The binder covers a mostly helical surface of the flagellar secretion chaperone FliS, where aromatic and aliphatic side chains lie among charged ones and a short loop borders the helices. The binder is a 94-residue miniprotein that meets this surface with its first and third helices.

FliS sequence: MYGENPYNSYKQNAVFMASKEQLLLMLVDGAVKYTKIARAAILDKNTQKAHRELVRVQDIFTELMVTLDQNAGQWAKDMYKVYDFVRYELSRANIRKDIQVIDNVLPVIEQIKDTWHEADKKSKEERSRYK

Starting binder sequence: MSRRSRERALIRVQIRMLVDMLREEVEEVLEERAKAEENGEDTEELEERLRELKENAEILARLQEKGDPEEFTPEDIAVIRSLMAQFLAAYLLR

Backbone model:
Amino acid sequence: MYGENPYNSYKQNAVFMASKEQLLLMLVDGAVKYTKIARAAILDKNTQKAHRELVRVQDIFTELMVTLDQNAGQWAKDMYKVYDFVRYELSRANIRKDIQVIDNVLPVIEQIKDTWHEADKKSKEERSRYK
Amino acid sequence: MSRRSRERALIRVQIRMLVDMLREEVEEVLEERAKAEENGEDTEELEERLRELKENAEILARLQEKGDPEEFTPEDIAVIRSLMAQFLAAYLLR
Repeated sequence: MYGENPYNSYKQNAVFMASKEQLLLMLVDGAVKYTKIARAAILDKNTQKAHRELVRVQDIFTELMVTLDQNAGQWAKDMYKVYDFVRYELSRANIRKDIQVIDNVLPVIEQIKDTWHEADKKSKEERSRYK
Repeated sequence: MSRRSRERALIRVQIRMLVDMLREEVEEVLEERAKAEENGEDTEELEERLRELKENAEILARLQEKGDPEEFTPEDIAVIRSLMAQFLAAYLLR
């Protein structure tokens, strides 16, 4: 019998109860947060922490790619490619422990976060009009 | 690929995404209007949305005419973000 990590089980239960919009926002918030943590870890010469956090952000973008409905249109396929590009840049930053690669991609990650937050706000405003 | 080339490629992708999002929402609103007309329902809100989409198409066409993302001002970038968010909100409502 596999021993379950109690923290992982608790965390998965909380995510299961979150709406798809809440999960999306948690992922993009985390992407910005953990990229910044990785950047600081590189400056502190903590390569193990930098690796761990950059892999976490790559995993976040993998999740964003898996949950994106590419049947929504060609734009969704293009967004998938943008997510893949960011994931590739994070891998490059991790291999090289290169702050400049992080600084080049972090604004893109922040724009992704800001755009989804604004989209979520607008969608909730639209739902209120129909109630 | 240089930083500048990556930024320009991203903006071009965003503009292409906006064109697709605009087309999809126009199709959806036209379908909703056809159903409302068939059912004898009020179409004024749908007509207003079509006018907004026409305005968005004109804004997008102007950005496409600039051609080079290097000529985009911070205001142009904010417009792109606002349009992206507007259409992504529609995606979230599904």

All structures and binding effects described here are computed predictions, and experiments might show something different. Each candidate carries one or more binder mutations and is compared with the working design, the best so far, which at the outset is the starting binder.

The first candidate, Gln14→Gly in helix 1, is predicted to destabilize the complex severely. Gln14 only grazes target Gln111, yet with glycine the binder has no reliably modelled position on FliS. So faint a contact hardly explains the loss. More likely, the flexibility of glycine weakens the helix.

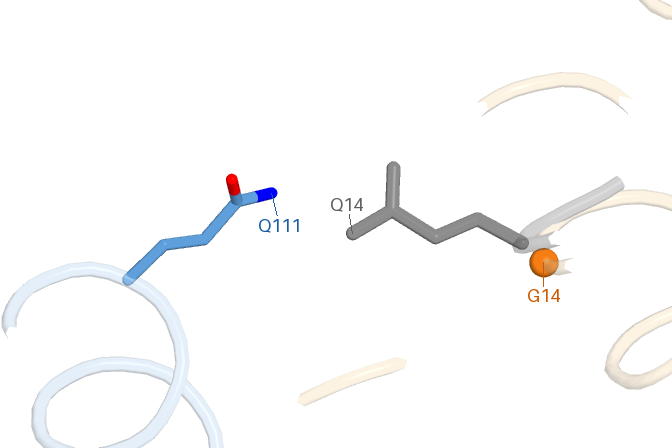
Gln14→Gly near target Gln111, overlaid on the earlier design's pose; close-ups show the old side chain in gray, the new in orange and target residues in blue. The close-ups each come from a single predicted structure, whose polar contacts are dashed; the text follows the consensus of the predictions, so the two can differ.

With Met17→Phe, also in helix 1, predicted affinity decreases sharply. Met17 rests against target Asp78 and Met79, whereas the phenylalanine variant cannot be placed with confidence. Both side chains are hydrophobic, but a rigid ring probably cannot follow a surface that the slender, flexible methionine fits.

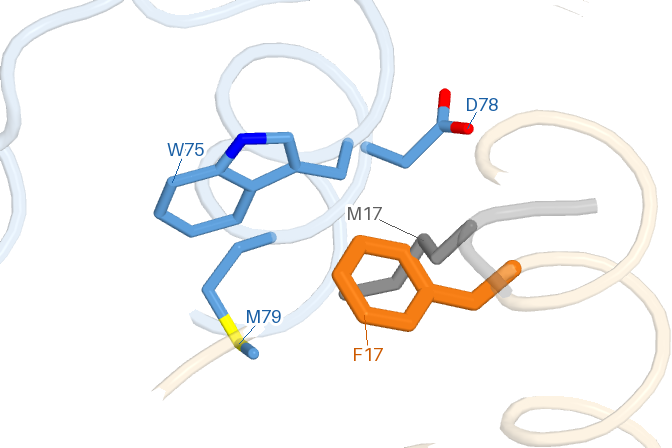
Met17→Phe beside target Trp75, Asp78 and Met79.

In helix 3, Leu92→Arg is predicted to diminish binding greatly. Leu92 nestles among target Glu21, Trp116, Ala119, Asp120 and Ser123, and no dependable binding mode remains once it is replaced. The nearby acids might seem to invite arginine, but the leucine's nonpolar fit against tryptophan and alanine appears to matter more.

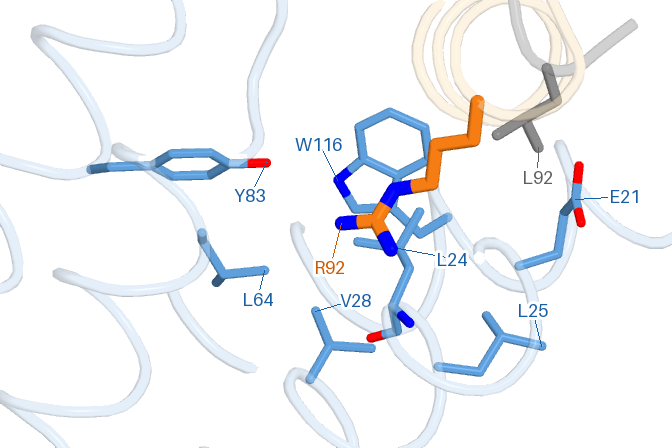
Leu92→Arg overlaid on the earlier pose, with target residues including Glu21, Leu24 and Trp116.

The combination of Arg3→Glu, Arg16→Met and Tyr91→Phe is predicted to be strongly deleterious. In helix 1 of the working design, Arg3 touches target Asn104 and Arg16 has no consistent partner. In helix 3, Tyr91 lies against target Leu68, Asp69, Ala72, Trp75 and Trp116 and hydrogen-bonds to the Asp69 backbone. Phenylalanine lacks the hydroxyl for that bond, but the candidate's placement is uncertain, and the two charge changes could equally be responsible.

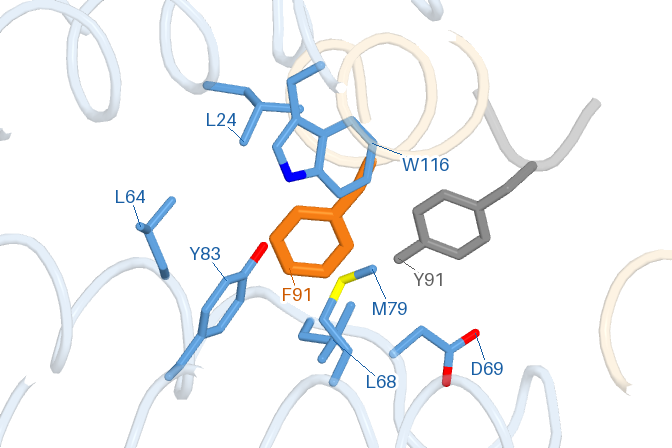
Tyr91→Phe overlaid on the earlier pose, with target residues including Leu68, Asp69 and Trp116.

Glu24→Asp, in helix 1, is predicted to be neutral. The glutamate brushes target Gly73 and Trp75, and the shorter aspartate touches target Ala72, Gly73 and Gln74 just as lightly. Hydrogen bonds appear from the binder's Met1 backbone to target Asn104 and from its Gln14 to target Gln111, with no net benefit. The working design keeps Glu24.

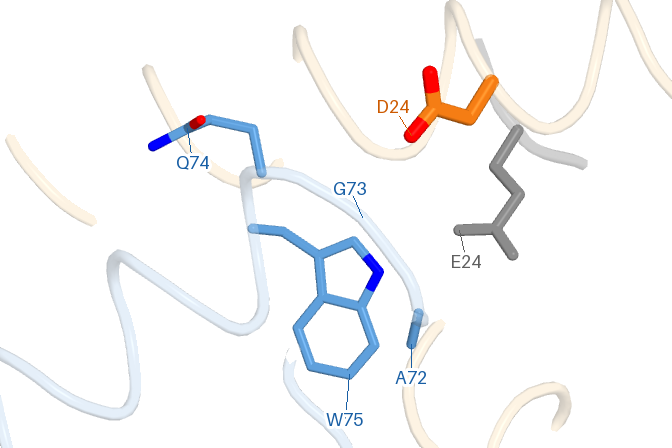
Glu24→Asp beside target Ala72, Gly73, Gln74 and Trp75.

Together, Arg6→Lys, Val13→Ala and Tyr91→Trp are predicted to destabilize the complex greatly. In helix 1, Arg6 sits near the like charge of target Arg92, and Val13 skims target Val82. Lysine keeps the positive charge, alanine trims a small contact, and tryptophan brings a larger ring without a hydroxyl to the closely surrounded tyrosine site. Crowding there is plausible, but no trustworthy arrangement emerges and the three effects cannot be separated.

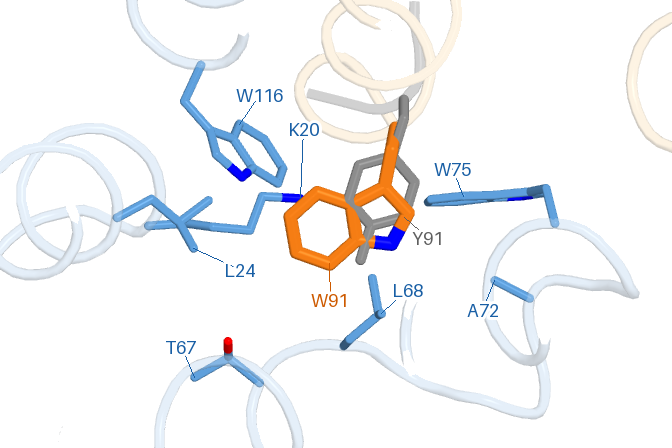
Tyr91→Trp among target residues including Leu68, Ala72, Trp75 and Trp116.

Ala85→Val, in helix 3, is predicted to boost binding. The alanine contacts target Glu118, Ala119 and Lys122, and the valine retains Glu118 and Lys122. Nearby, binder Arg81 gains a salt bridge to target Glu118, and binder Gln86 settles against target Lys122. The larger side chain may better cover the aliphatic stems of these charged residues. This candidate becomes the working design.

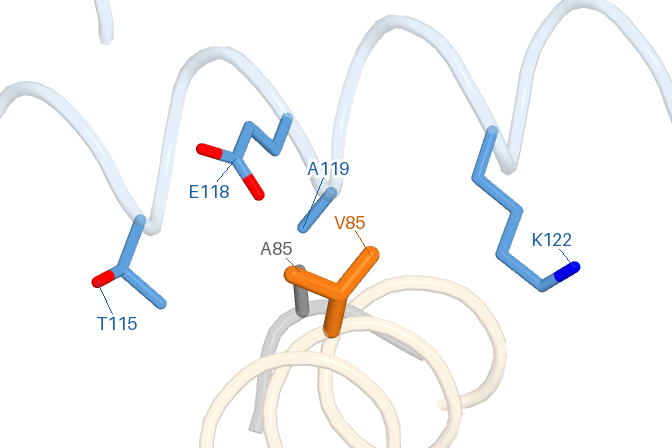
Ala85→Val facing target Thr115, Glu118, Ala119 and Lys122.

On this background, Met17→Ile is predicted to be highly deleterious. Met17 here lies against target Trp75 and Met79, while the isoleucine variant finds no convincing binding mode. Isoleucine branches next to the backbone and has less reach, so shape again seems to count for more than hydrophobicity alone.

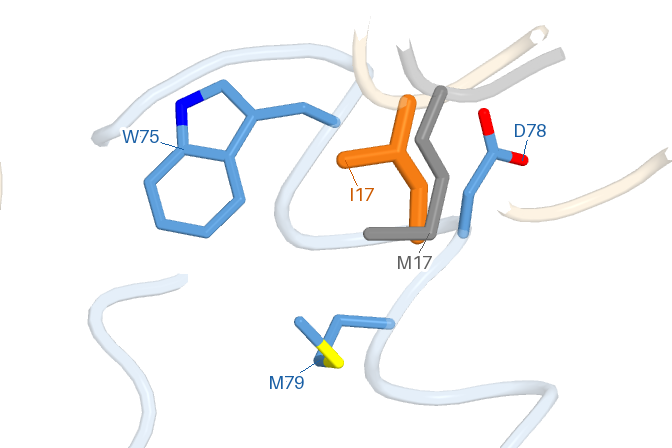
Met17→Ile beside target Trp75, Asp78 and Met79.

When Glu7→Leu and Glu24→Gln in helix 1 are combined with Arg81→Lys in helix 3, predicted affinity increases. Glu7 scarcely reaches target Gln111, whereas Leu7 finds a nonpolar partner in target Pro107. Position 24 moves its hydrogen bond from the backbone of target Gln74 to that of Ala72, and Lys81 preserves the salt bridge to target Glu118. Binder Arg3 also gains contact with target Pro107 and a hydrogen bond to the Asp103 backbone, and binder Arg6 meets target Phe85. No single mutation can be credited, and all three are carried forward.

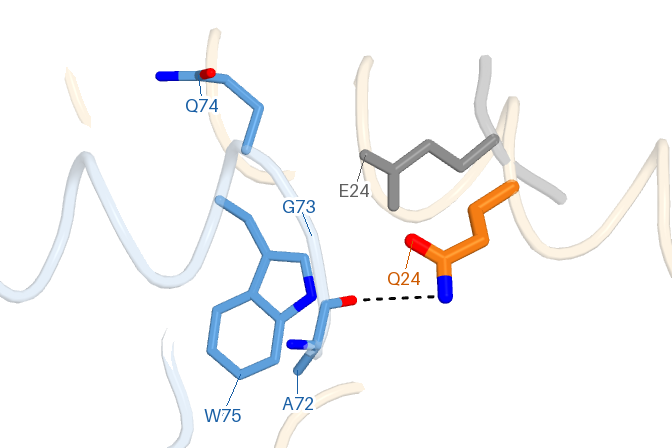
Glu24→Gln beside target Ala72, Gly73, Gln74 and Trp75.

Leu88→Ala, in helix 3, is predicted to diminish binding. Leucine spans target Trp75, Met79 and Trp116, but alanine reaches only Trp116, probably leaving this hydrophobic patch underfilled. Binder Met84 and Phe87 gain contact with target Trp75, and binder Val85 with target Thr115, without making up the loss. Farther away, binder Arg3 lets go of target Asp103 and Pro107, and binder Arg6 of target Asn104.

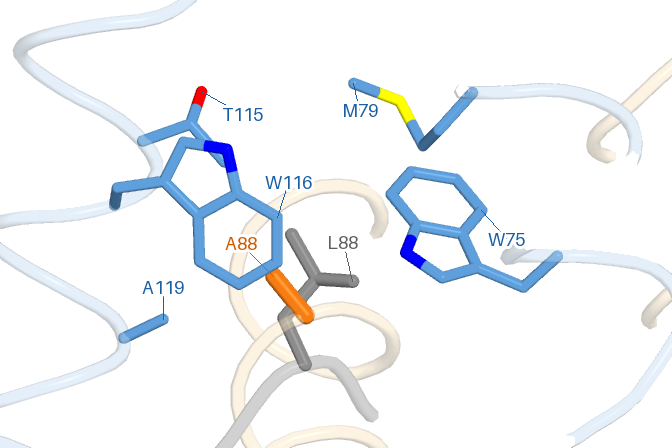
Leu88→Ala with target residues including Trp75, Met79 and Trp116.

For Arg16→Tyr in helix 1, predicted affinity decreases steeply. Although it had no consistent partner in the starting binder, Arg16 now forms a salt bridge with target Asp78. The uncharged tyrosine makes no lasting contact, so the missing charge pair is the likely cause.

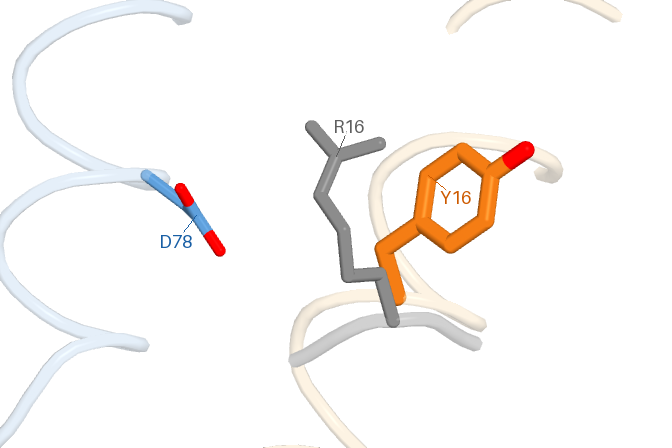
Arg16→Tyr opposite target Asp78.

Arg6→Asn, early in helix 1, is predicted to stabilize the complex. The arginine contacts target Phe85 and Asn104 and pairs with target Glu89, but it also lies close to the positive target Arg92. Asparagine gives up the salt bridge, stays against Phe85 and hydrogen-bonds to the Asn104 backbone. Relief of repulsion and the new bond apparently outweigh the lost pairing, and Asn6 joins the working design.

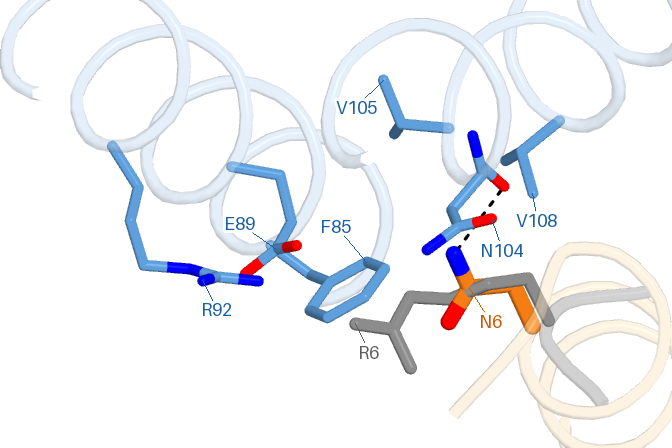
Arg6→Asn with target residues including Phe85, Glu89, Arg92 and Asn104.

A candidate carrying Gln14→Asp, Lys81→Ile and Leu88→Val is predicted to be severely deleterious. In the working design, Gln14 lightly touches target Gln111, Lys81 no longer holds a steady contact, and Leu88 covers target Trp75, Met79 and Trp116. The candidate has no well-defined position on FliS. Valine may be too short for the patch, and aspartate and valine both favor helices less than the residues they replace, but the individual effects are unresolved.

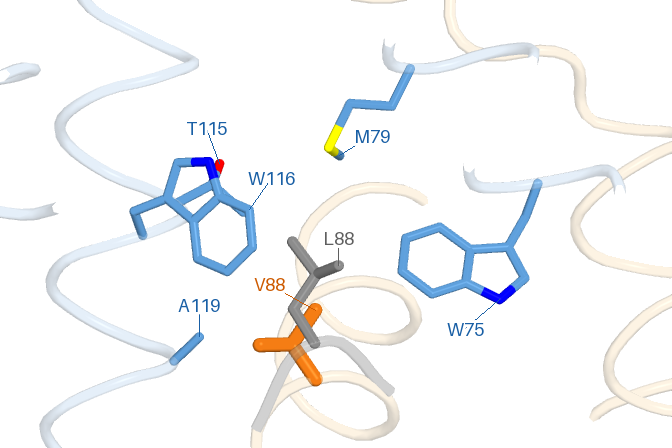
Leu88→Val overlaid on the earlier pose, with target residues including Trp75, Met79 and Trp116.

Met17→Ile, made in the current working design, is predicted to destabilize the complex. Both side chains contact target Trp75, Asp78 and Met79, so the differences lie elsewhere. Binder Leu88 loses target Trp75 and Met79, binder Tyr91 loses target Ala72, and binder Asp20 approaches the like charge of target Asp78. The branched residue seems to fit only at its neighbors' expense.

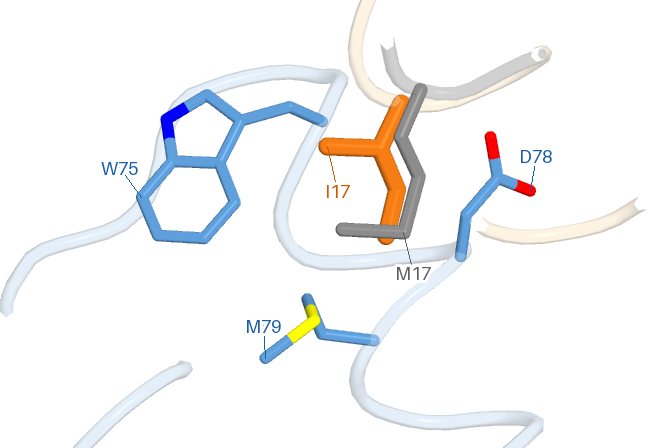
Met17→Ile against target Trp75, Asp78 and Met79.

Phe87→Gly, in helix 3, is predicted to be beneficial. Neither residue makes a persistent contact with FliS, and glycine usually weakens a helix, so the contacts leave this result unexplained. Gly87 is carried into the working design.

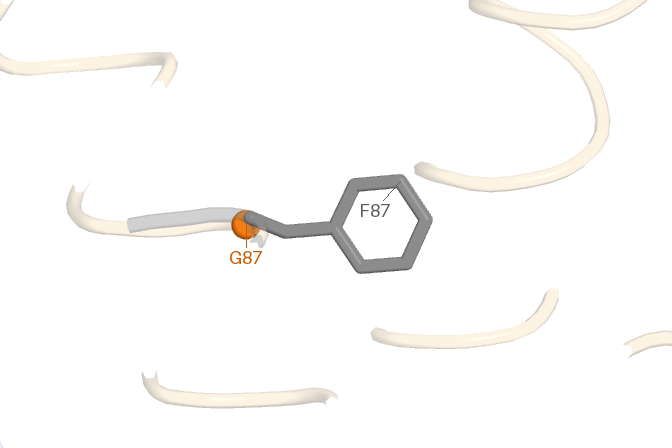
Phe87→Gly, with no target residue close enough to be drawn.

With Gly87 in place, Met17→Ile is predicted to diminish binding once more. Isoleucine keeps the methionine's contacts with target Trp75, Asp78 and Met79. Binder Asp20, however, loses its hydrogen bonds to the backbone of target Gln74 and Trp75 and again comes near target Asp78. This suggests that the shape of residue 17 helps set how the surrounding helix meets FliS.

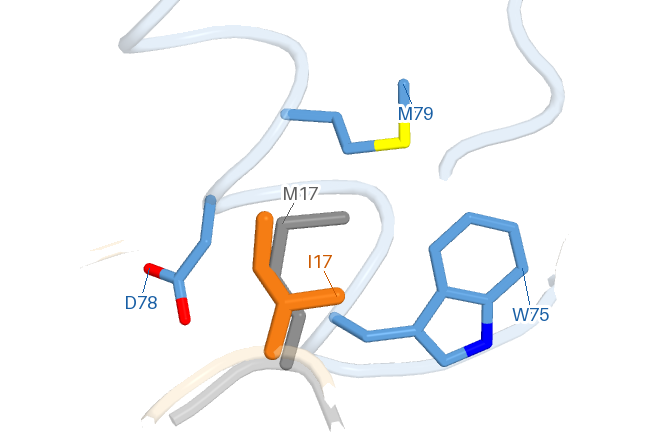
Met17→Ile in the Gly87 background, with target Trp75, Asp78 and Met79.

The best design overall carries Arg6→Asn, Glu7→Leu, Glu24→Gln, Arg81→Lys, Ala85→Val and Phe87→Gly. Together these mutations are predicted to stabilize the complex greatly relative to the starting binder, and the interface is modelled with confidence.

Final binder sequence: MSRRSNLRALIRVQIRMLVDMLRQEVEEVLEERAKAEENGEDTEELEERLRELKENAEILARLQEKGDPEEFTPEDIAVIKSLMVQGLAAYLLR

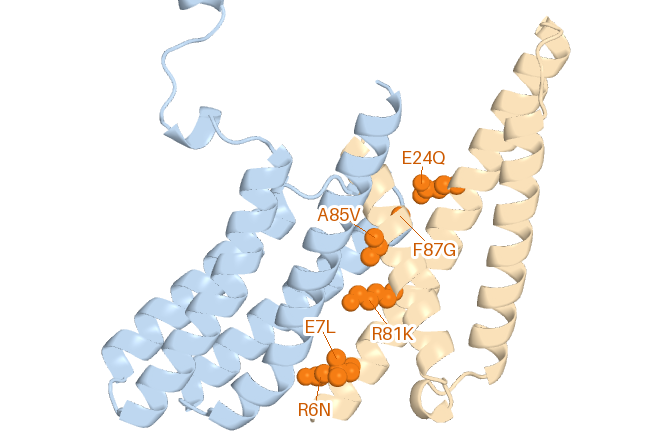
The whole final complex, with FliS in pale blue, the binder in pale orange and side chains that differ from the start as orange spheres.

The predictions favor a binder that closely fits the hydrophobic patch formed by target Trp75, Met79 and Trp116. On the binder, this means a flexible, unbranched methionine at 17 and leucines at 88 and 92. Tyrosine at 91 both packs here and bonds to the target's loop backbone, although it is only ever replaced alongside other mutations. Beside this core, valine is favored over alanine at binder position 85, against target Glu118 and Lys122.

Along helix 1, the predictions favor a positive residue at 16 opposite target Asp78 and a neutral hydrogen-bonding residue at 6 near target Arg92. Leucine at 7 and glutamine at 24 are supported as part of a group with lysine at 81. They disfavor a ring or an early branch at 17, a shortened side chain at 88, arginine at 92, tyrosine at 16 and glycine at 14.